Student: The target is the ATP synthase epsilon chain from Chloroflexota.

Target sequence: MKLEIVSAEKNIYSDDVRGVVAPSIEGEIAILDNHAPLLTSLQPGEVRIIQDGSEDTYLYLSGGFIEVLGNHVTILADAAERVEEIDEAKVQEAIKQAEEKISTSQSDIDLANAVASMRRAQVRLKIVQKRRSSNRPPSVS

Starting binder: SGGERRRRKKALFRKMLVELTAERGVQRRRLRDSSDGEERAAARKVIRIISRWLALIEAALKQ

In silico complex, binder last:
Amino acid sequence: MKLEIVSAEKNIYSDDVRGVVAPSIEGEIAILDNHAPLLTSLQPGEVRIIQDGSEDTYLYLSGGFIEVLGNHVTILADAAERVEEIDEAKVQEAIKQAEEKISTSQSDIDLANAVASMRRAQVRLKIVQKRRSSNRPPSVS
Amino acid sequence: SGGERRRRKKALFRKMLVELTAERGVQRRRLRDSSDGEERAAARKVIRIISRWLALIEAALKQ
């Protein structure tokens, strides 16, 4: 099936794939060939791209939308980045800055934006740590 | 239950309608303000995708 991931400013990914696992707002969904039509929101989280003959590709998305129609999958993303390219120290700094904005917010709108930013950064950090842990030496059992 | 699931889906679609309409506005502004051909082509593609999705959402909310 064909997967396209498009941001507001550029095409982030375009290739033929075996499957996509995406963080829908209603739970994780796995899309394979011949999946029923679907249009829904994505929450901040990890997208896993499954291809023949190679390791899975992992992307962090800060949010977006997914459409499945026939053998085409379209993701419109706010922002996306490859998980292996994420700087963990910068993510931890972003969490600290979000905490400071929460503590200094003077309006309900500013507070809501700061809380949302912190939640996205916390999810981003967990994904980075999870994937770097799984790249450690293999163990049996 | 099927009724609760349908209600949650409609609430989700109403939220998506608001969010996608706002994003299309952002892209229409970029298309109006930009003279870069690649940037304009990207904005048109996003506007086309969102417009189709909004039509689908609006039709589903009328059911």

Tutor: The structures and binding effects here, however plausible, are all computed rather than measured.

Student: Is swapping the binder's Leu20 to Arg and Arg30 to His deleterious to binding?

Tutor: Yes, it is predicted to be severely deleterious. In the binder's first helix, Leu20 rests against target Phe65, and Arg30 hydrogen-bonds to the backbone of target Ala8. The mutant has no reliable placement. Losing either contact could be responsible, so the start remains the working design.

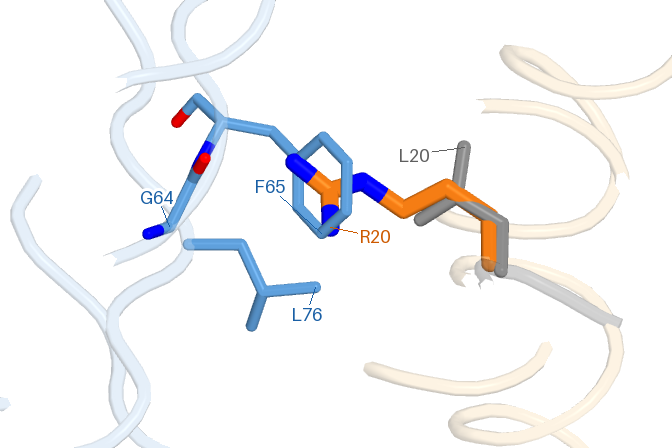
Leu20 to Arg is overlaid on the earlier pose, with the old side chain gray, the new one orange, and target Gly64, Phe65 and Leu76 blue. In every panel, a dashed line is a polar contact in that particular model; the description keeps to bonds found in a majority of the models.

Student: Would a Met16 to Arg mutant be preferred over the working design?

Tutor: No, the working design is predicted to bind far better. Met16 nestles against target Leu39, Thr40 and Phe65, and with arginine no convincing complex emerges. This largely greasy patch probably cannot compensate for stripping water from a charged group.

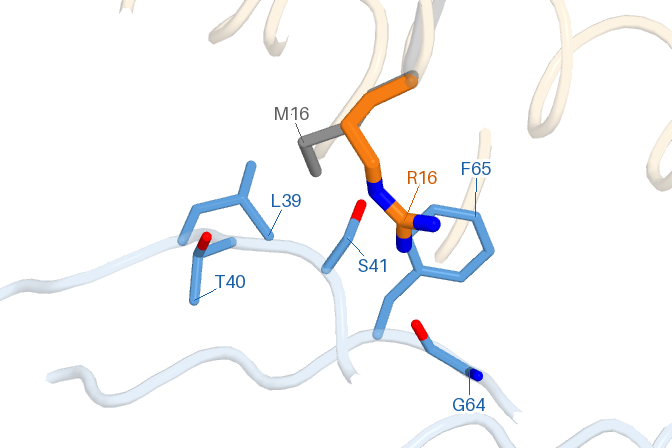
Met16 to Arg is overlaid on the earlier pose beside target Leu39, Thr40 and Phe65.

Student: Does Ile49 to Lys, in the binder's second helix, favour or disfavour binding?

Tutor: It strongly disfavours predicted binding. Ile49 only grazes target Thr74, yet the mutant cannot be placed with confidence. That slight contact hardly explains the loss, though the position may need a compact nonpolar side chain.

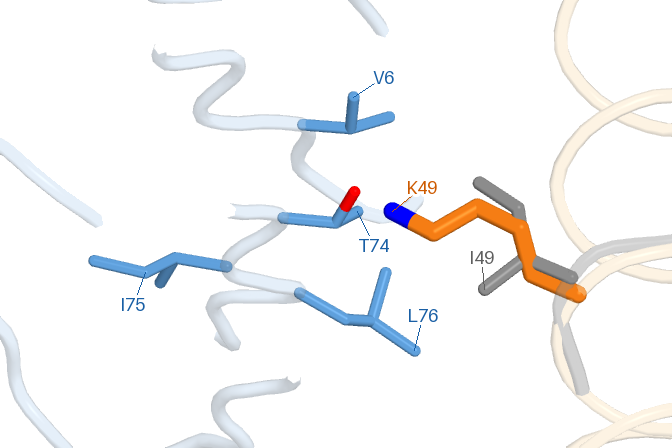
Ile49 to Lys is overlaid on the earlier pose near target Val6, Thr74 and Leu76.

Student: Is binding enhanced by Arg52 to Ile?

Tutor: No, it is predicted to be greatly diminished. Arg52 forms a salt bridge with target Glu67, whereas the mutant's docking is uncertain. Isoleucine offers neither charge nor a hydrogen bond, so it plausibly leaves that carboxylate short of a polar partner.

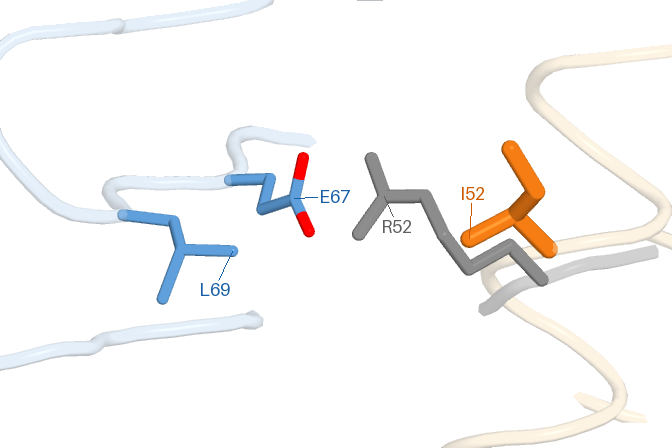
Arg52 to Ile is shown with target Glu67 and Leu69.

Student: Are Met16 to Ile and Trp53 to Thr deleterious together?

Tutor: Yes, the computed penalty is large. Trp53 lies across target Leu39, Phe65, Glu67, Thr74 and Leu76, hydrogen-bonding to Glu67, and Met16 shares the first two of those partners. No dependable pose remains. Threonine probably cannot fill the ring's space, although the branched isoleucine may also fit poorly.

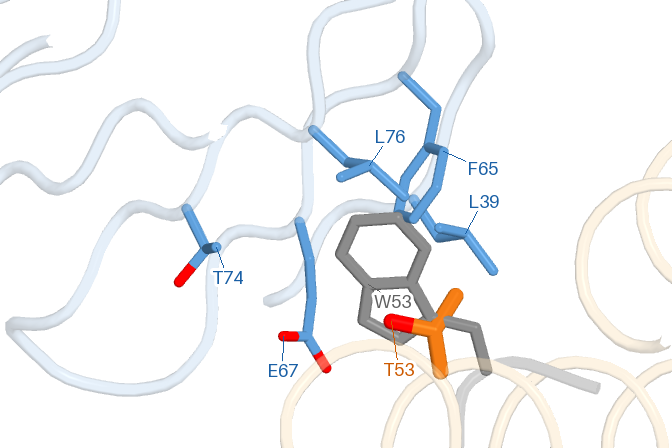
Trp53 to Thr is shown among target Leu39, Phe65, Glu67, Thr74 and Leu76.

Student: Would Val46 to Met be preferred for engaging the target?

Tutor: No, the working design is expected to bind much better. Val46 sits against target Leu76, and the mutant finds no clear binding position. Both side chains are hydrophobic, which suggests that methionine's extra length is the difficulty.

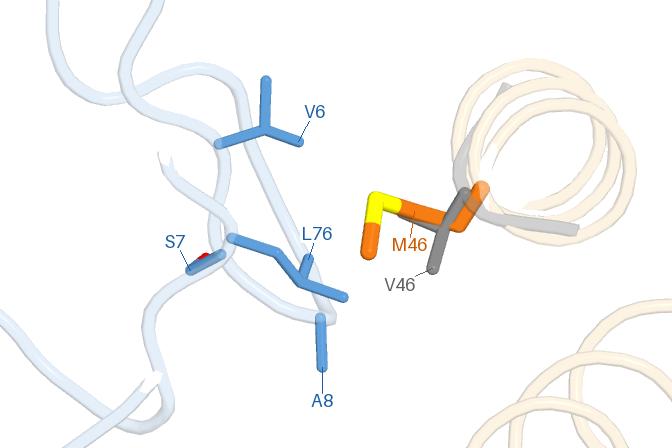
Val46 to Met is overlaid on the earlier pose near target Val6, Ala8 and Leu76.

Student: Tell me whether Leu56 to Lys favours or disfavours binding.

Tutor: It heavily disfavours binding in the prediction. Leu56 only brushes target Glu67, and although lysine might in principle pair with that acid, no trustworthy complex appears. The contacts leave this result unexplained.

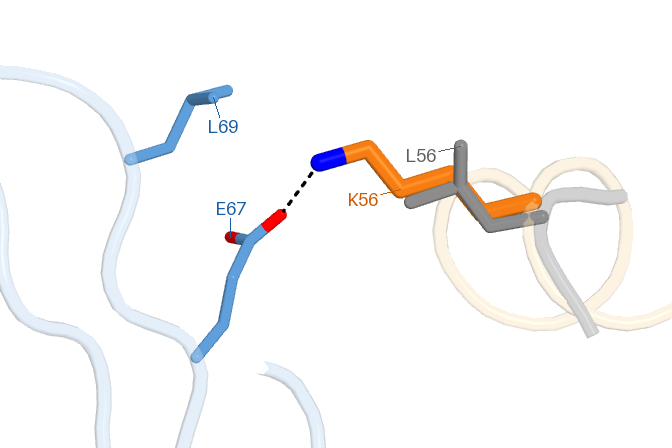
Leu56 to Lys is shown with target Glu67 and Leu69.

Student: Is binding enhanced by Met16 to Asn with Glu19 to Tyr?

Tutor: No, predicted binding falls sharply. Met16 covers target Leu39, Thr40 and Phe65, while Glu19 just reaches target Ser41 and Phe65. The mutant's placement is unresolved. Short, polar asparagine seems a poor substitute for methionine, but either swap could do the damage.

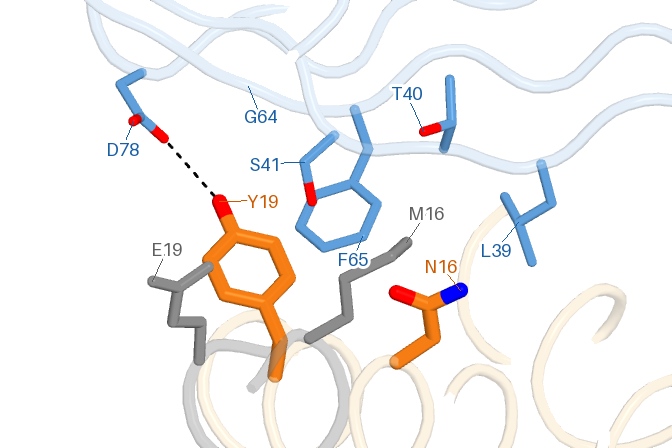
Met16 to Asn and Glu19 to Tyr are shown with target Leu39, Thr40, Ser41 and Phe65.

Student: Is Ile50 to Thr with Trp53 to Tyr deleterious?

Tutor: Yes, it is predicted to be deleterious. Thr50 scarcely reaches target Leu76, which Ile50 presses against. Tyr53 keeps contact with target Leu39, Phe65 and Glu67, but loses Thr74, Leu76 and the hydrogen bond to Glu67. Binder Lys45 and Ile49 pick up target Val6, and Ile49 also meets Leu76, apparently without making up for the thinner packing.

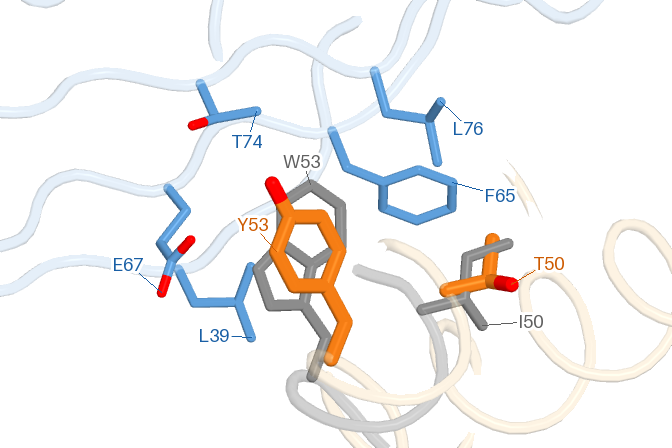
Ile50 to Thr and Trp53 to Tyr are shown with target Leu39, Phe65, Glu67 and Leu76.

Student: Would Arg30 to Lys with Trp53 to Phe be preferred over the working design?

Tutor: Yes, it is predicted to bind better. Lys30 gives up the backbone hydrogen bond and merely skims target Ala8. Phe53 retains target Leu39, Phe65, Glu67 and Thr74, losing Leu76 and the Glu67 hydrogen bond. Elsewhere, binder Lys45 settles against target Asn11 and binder Ile49 against target Val6, while binder Arg52 hydrogen-bonds to target Thr74. The smaller ring may let the helix seat better, though neither swap is isolated. Both enter the working design.

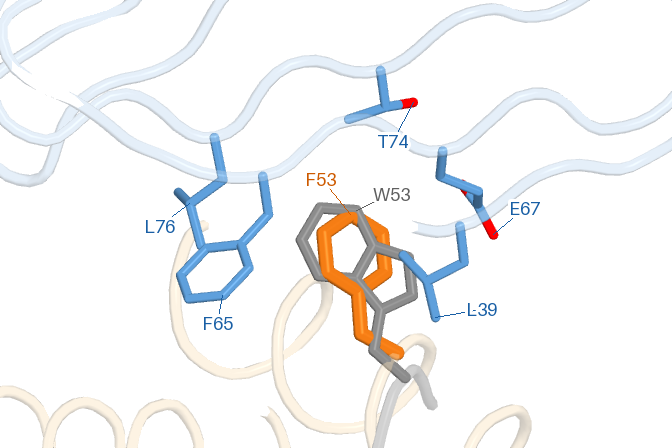
Trp53 to Phe is shown among target Leu39, Phe65, Glu67, Thr74 and Leu76.

Student: Do Leu20 to Trp and Arg52 to Leu together favour or disfavour binding?

Tutor: They strongly disfavour modelled binding. Leu20 contacts target Phe65, Arg52 makes polar links to target Glu67 and Thr74, and the mutant lacks a credible pose. Leucine cannot make those links, and tryptophan may crowd its neighbours.

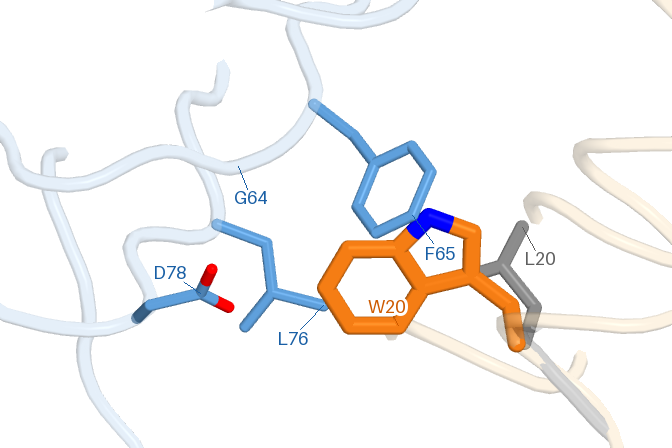
Leu20 to Trp is overlaid on the earlier pose near target Phe65, Leu76 and Asp78.

Student: Is binding enhanced by Glu19 to Trp with Lys30 to Glu?

Tutor: No, it is predicted to be much diminished. Glu19 and Lys30 make only glancing contact with target Phe65 and Ala8, respectively, yet the mutant has no settled position. Added bulk or reversed charge could matter, but the contacts do not say which.

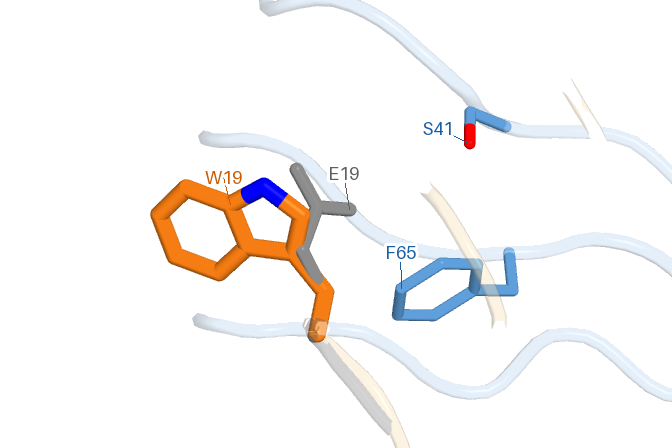
Glu19 to Trp is overlaid on the earlier pose beside target Ser41 and Phe65.

Student: Is Leu12 to Trp with Gln27 to Val deleterious?

Tutor: Yes, severely, according to the prediction. Leu12 leans on target Ile25, and Gln27 now only grazes target Ala8. How the mutant would dock is unclear. Tryptophan may be too large, and valine tends to destabilise helices, so either could contribute.

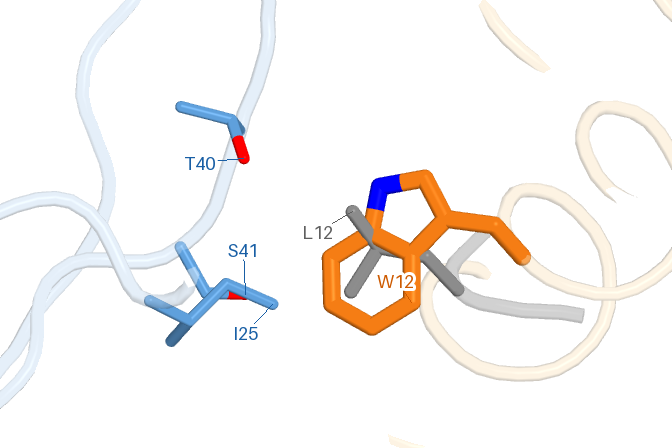
Leu12 to Trp is shown with target Ile25, Thr40 and Ser41.

Student: Would Met16 to Val with Lys45 to Tyr be preferred?

Tutor: No, the working design is computed to bind far better. The swaps remove Met16 from target Leu39, Thr40 and Phe65, along with Lys45's salt bridge to target Glu4 and hydrogen bond to target Asn11. No reliable complex results. Every replacement of Met16 so far accompanies a large loss, making the shorter valine a suspect without clearing the tyrosine.

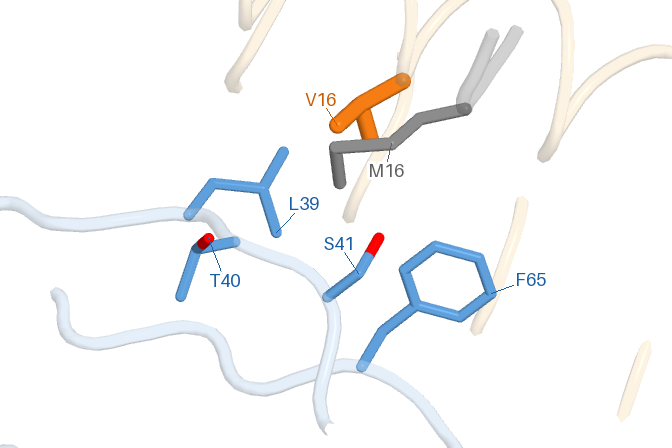
Met16 to Val is shown with target Leu39, Thr40 and Phe65.

Student: Does Ile49 to Trp favour or disfavour binding?

Tutor: It disfavours predicted binding by a wide margin. Ile49 now fits against target Val6 and Thr74, while the mutant cannot be positioned reliably. Since lysine also fares badly here, both size and nonpolar character probably matter.

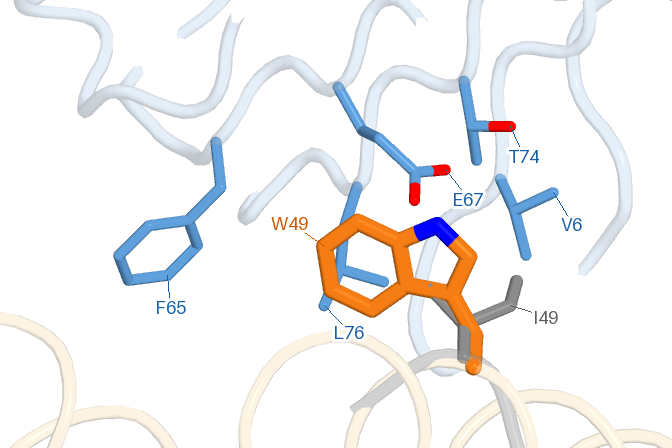
Ile49 to Trp is overlaid on the earlier pose near target Val6, Thr74 and Leu76.

Student: Is binding enhanced by Ala42 to Gln?

Tutor: Yes, predicted binding is enhanced. Ala42 hardly reaches the target's loop at Ala8 and Glu9. Gln42 hydrogen-bonds to the backbone of target Ser7 and Lys10, makes another hydrogen bond to target Asn11, and rests against Glu9 and Lys10. Its longer reach and its amide, which both donates and accepts hydrogen bonds, probably suit this polar turn. The swap joins the working design.

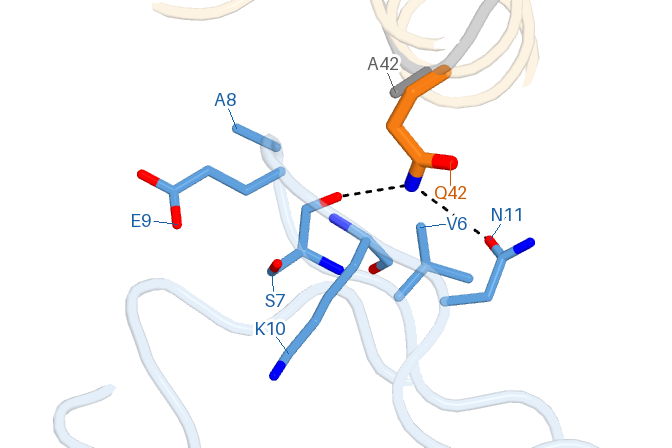
Ala42 to Gln is shown beside the target stretch from Val6 to Asn11.

Student: Is Arg52 to Tyr with Leu56 to Ile deleterious?

Tutor: No, it is predicted to be about neutral. Tyr52 stays against target Glu67, replacing the salt bridge with a hydrogen bond, and Ile56 contacts target Leu39 as Leu56 now does. This suggests that Glu67 needs a polar partner, though not necessarily a charged one. Neither swap is carried forward.

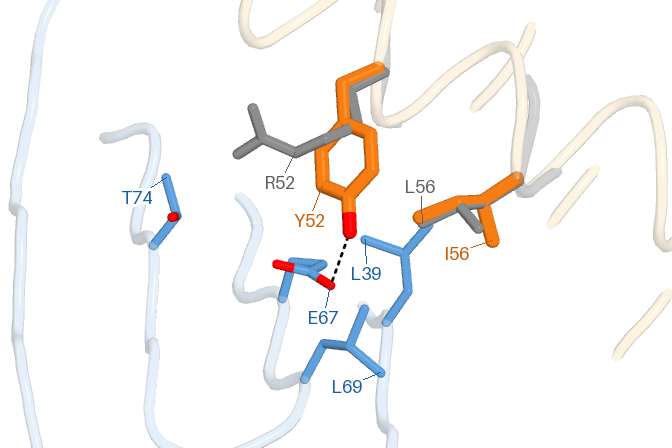
Arg52 to Tyr and Leu56 to Ile are shown with target Leu39, Glu67 and Thr74.

Student: Would Glu19 to Tyr alone be preferred over the working design?

Tutor: No, the working design is predicted to bind far better. Glu19 only brushes target Phe65, whereas Tyr19 lies against it and hydrogen-bonds to target Asp78. These contacts do not explain the loss, and they show that a fuller-looking interface can still fare worse.

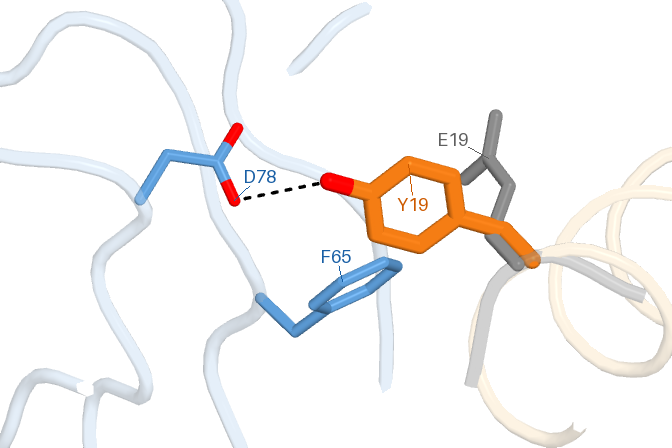
Glu19 to Tyr is shown with target Phe65 and Asp78.

Student: Does Lys45 to Leu favour or disfavour binding?

Tutor: It does neither appreciably in the prediction. Lys45's salt bridge to target Glu4 and hydrogen bond to target Asn11 give way to leucine's contact with target Val6. Hydrophobic packing seems to offset the lost polar links. The working design keeps Lys45.

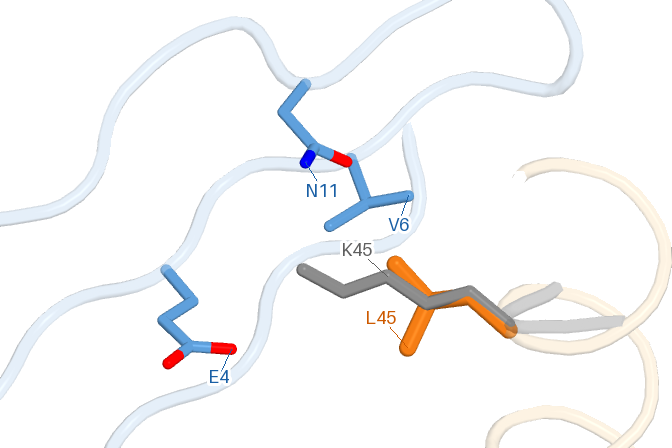
Lys45 to Leu is shown with target Glu4, Val6 and Asn11.

Student: Which design comes out best overall?

Tutor: The one carrying Arg30 to Lys, Ala42 to Gln and Trp53 to Phe. It is predicted to bind far better than the start, with a confidently modelled interface.

Its sequence is: SGGERRRRKKALFRKMLVELTAERGVQRRKLRDSSDGEERAQARKVIRIISRFLALIEAALKQ

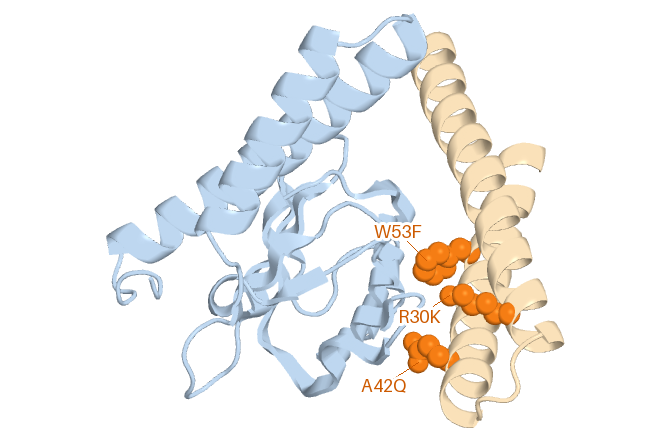
The whole complex shows the target in pale blue and the binder in pale orange, with binder Lys30, Gln42 and Phe53 as orange spheres.

Student: What does this target want from a binder?

Tutor: The predictions favour a closely fitted hydrophobic centre over target Leu39 and Phe65, supplied by flexible methionine at binder position 16 and an aromatic ring at 53, phenylalanine in the best design. Around it they favour modest aliphatic side chains: Leu12 on target Ile25, Leu20 on target Phe65, Ile49 on target Val6 and Thr74, Ile50 on target Leu76, and Leu56 and Ile57 on target Leu39.

At the edges, they favour glutamine at binder position 42 for the target's Ser7 to Asn11 turn, and a hydrogen-bond donor at 52 for target Glu67. Binder position 45 accepts lysine or leucine.

They disfavour positive charge at binder positions 16, 49 and 56, extra bulk at 46 and 49, aliphatic residues at 52, and aromatic rings at 19. Shortening Met16, removing the ring at 53 and enlarging Leu12 or Leu20 also look unfavourable, though that evidence comes only from paired swaps.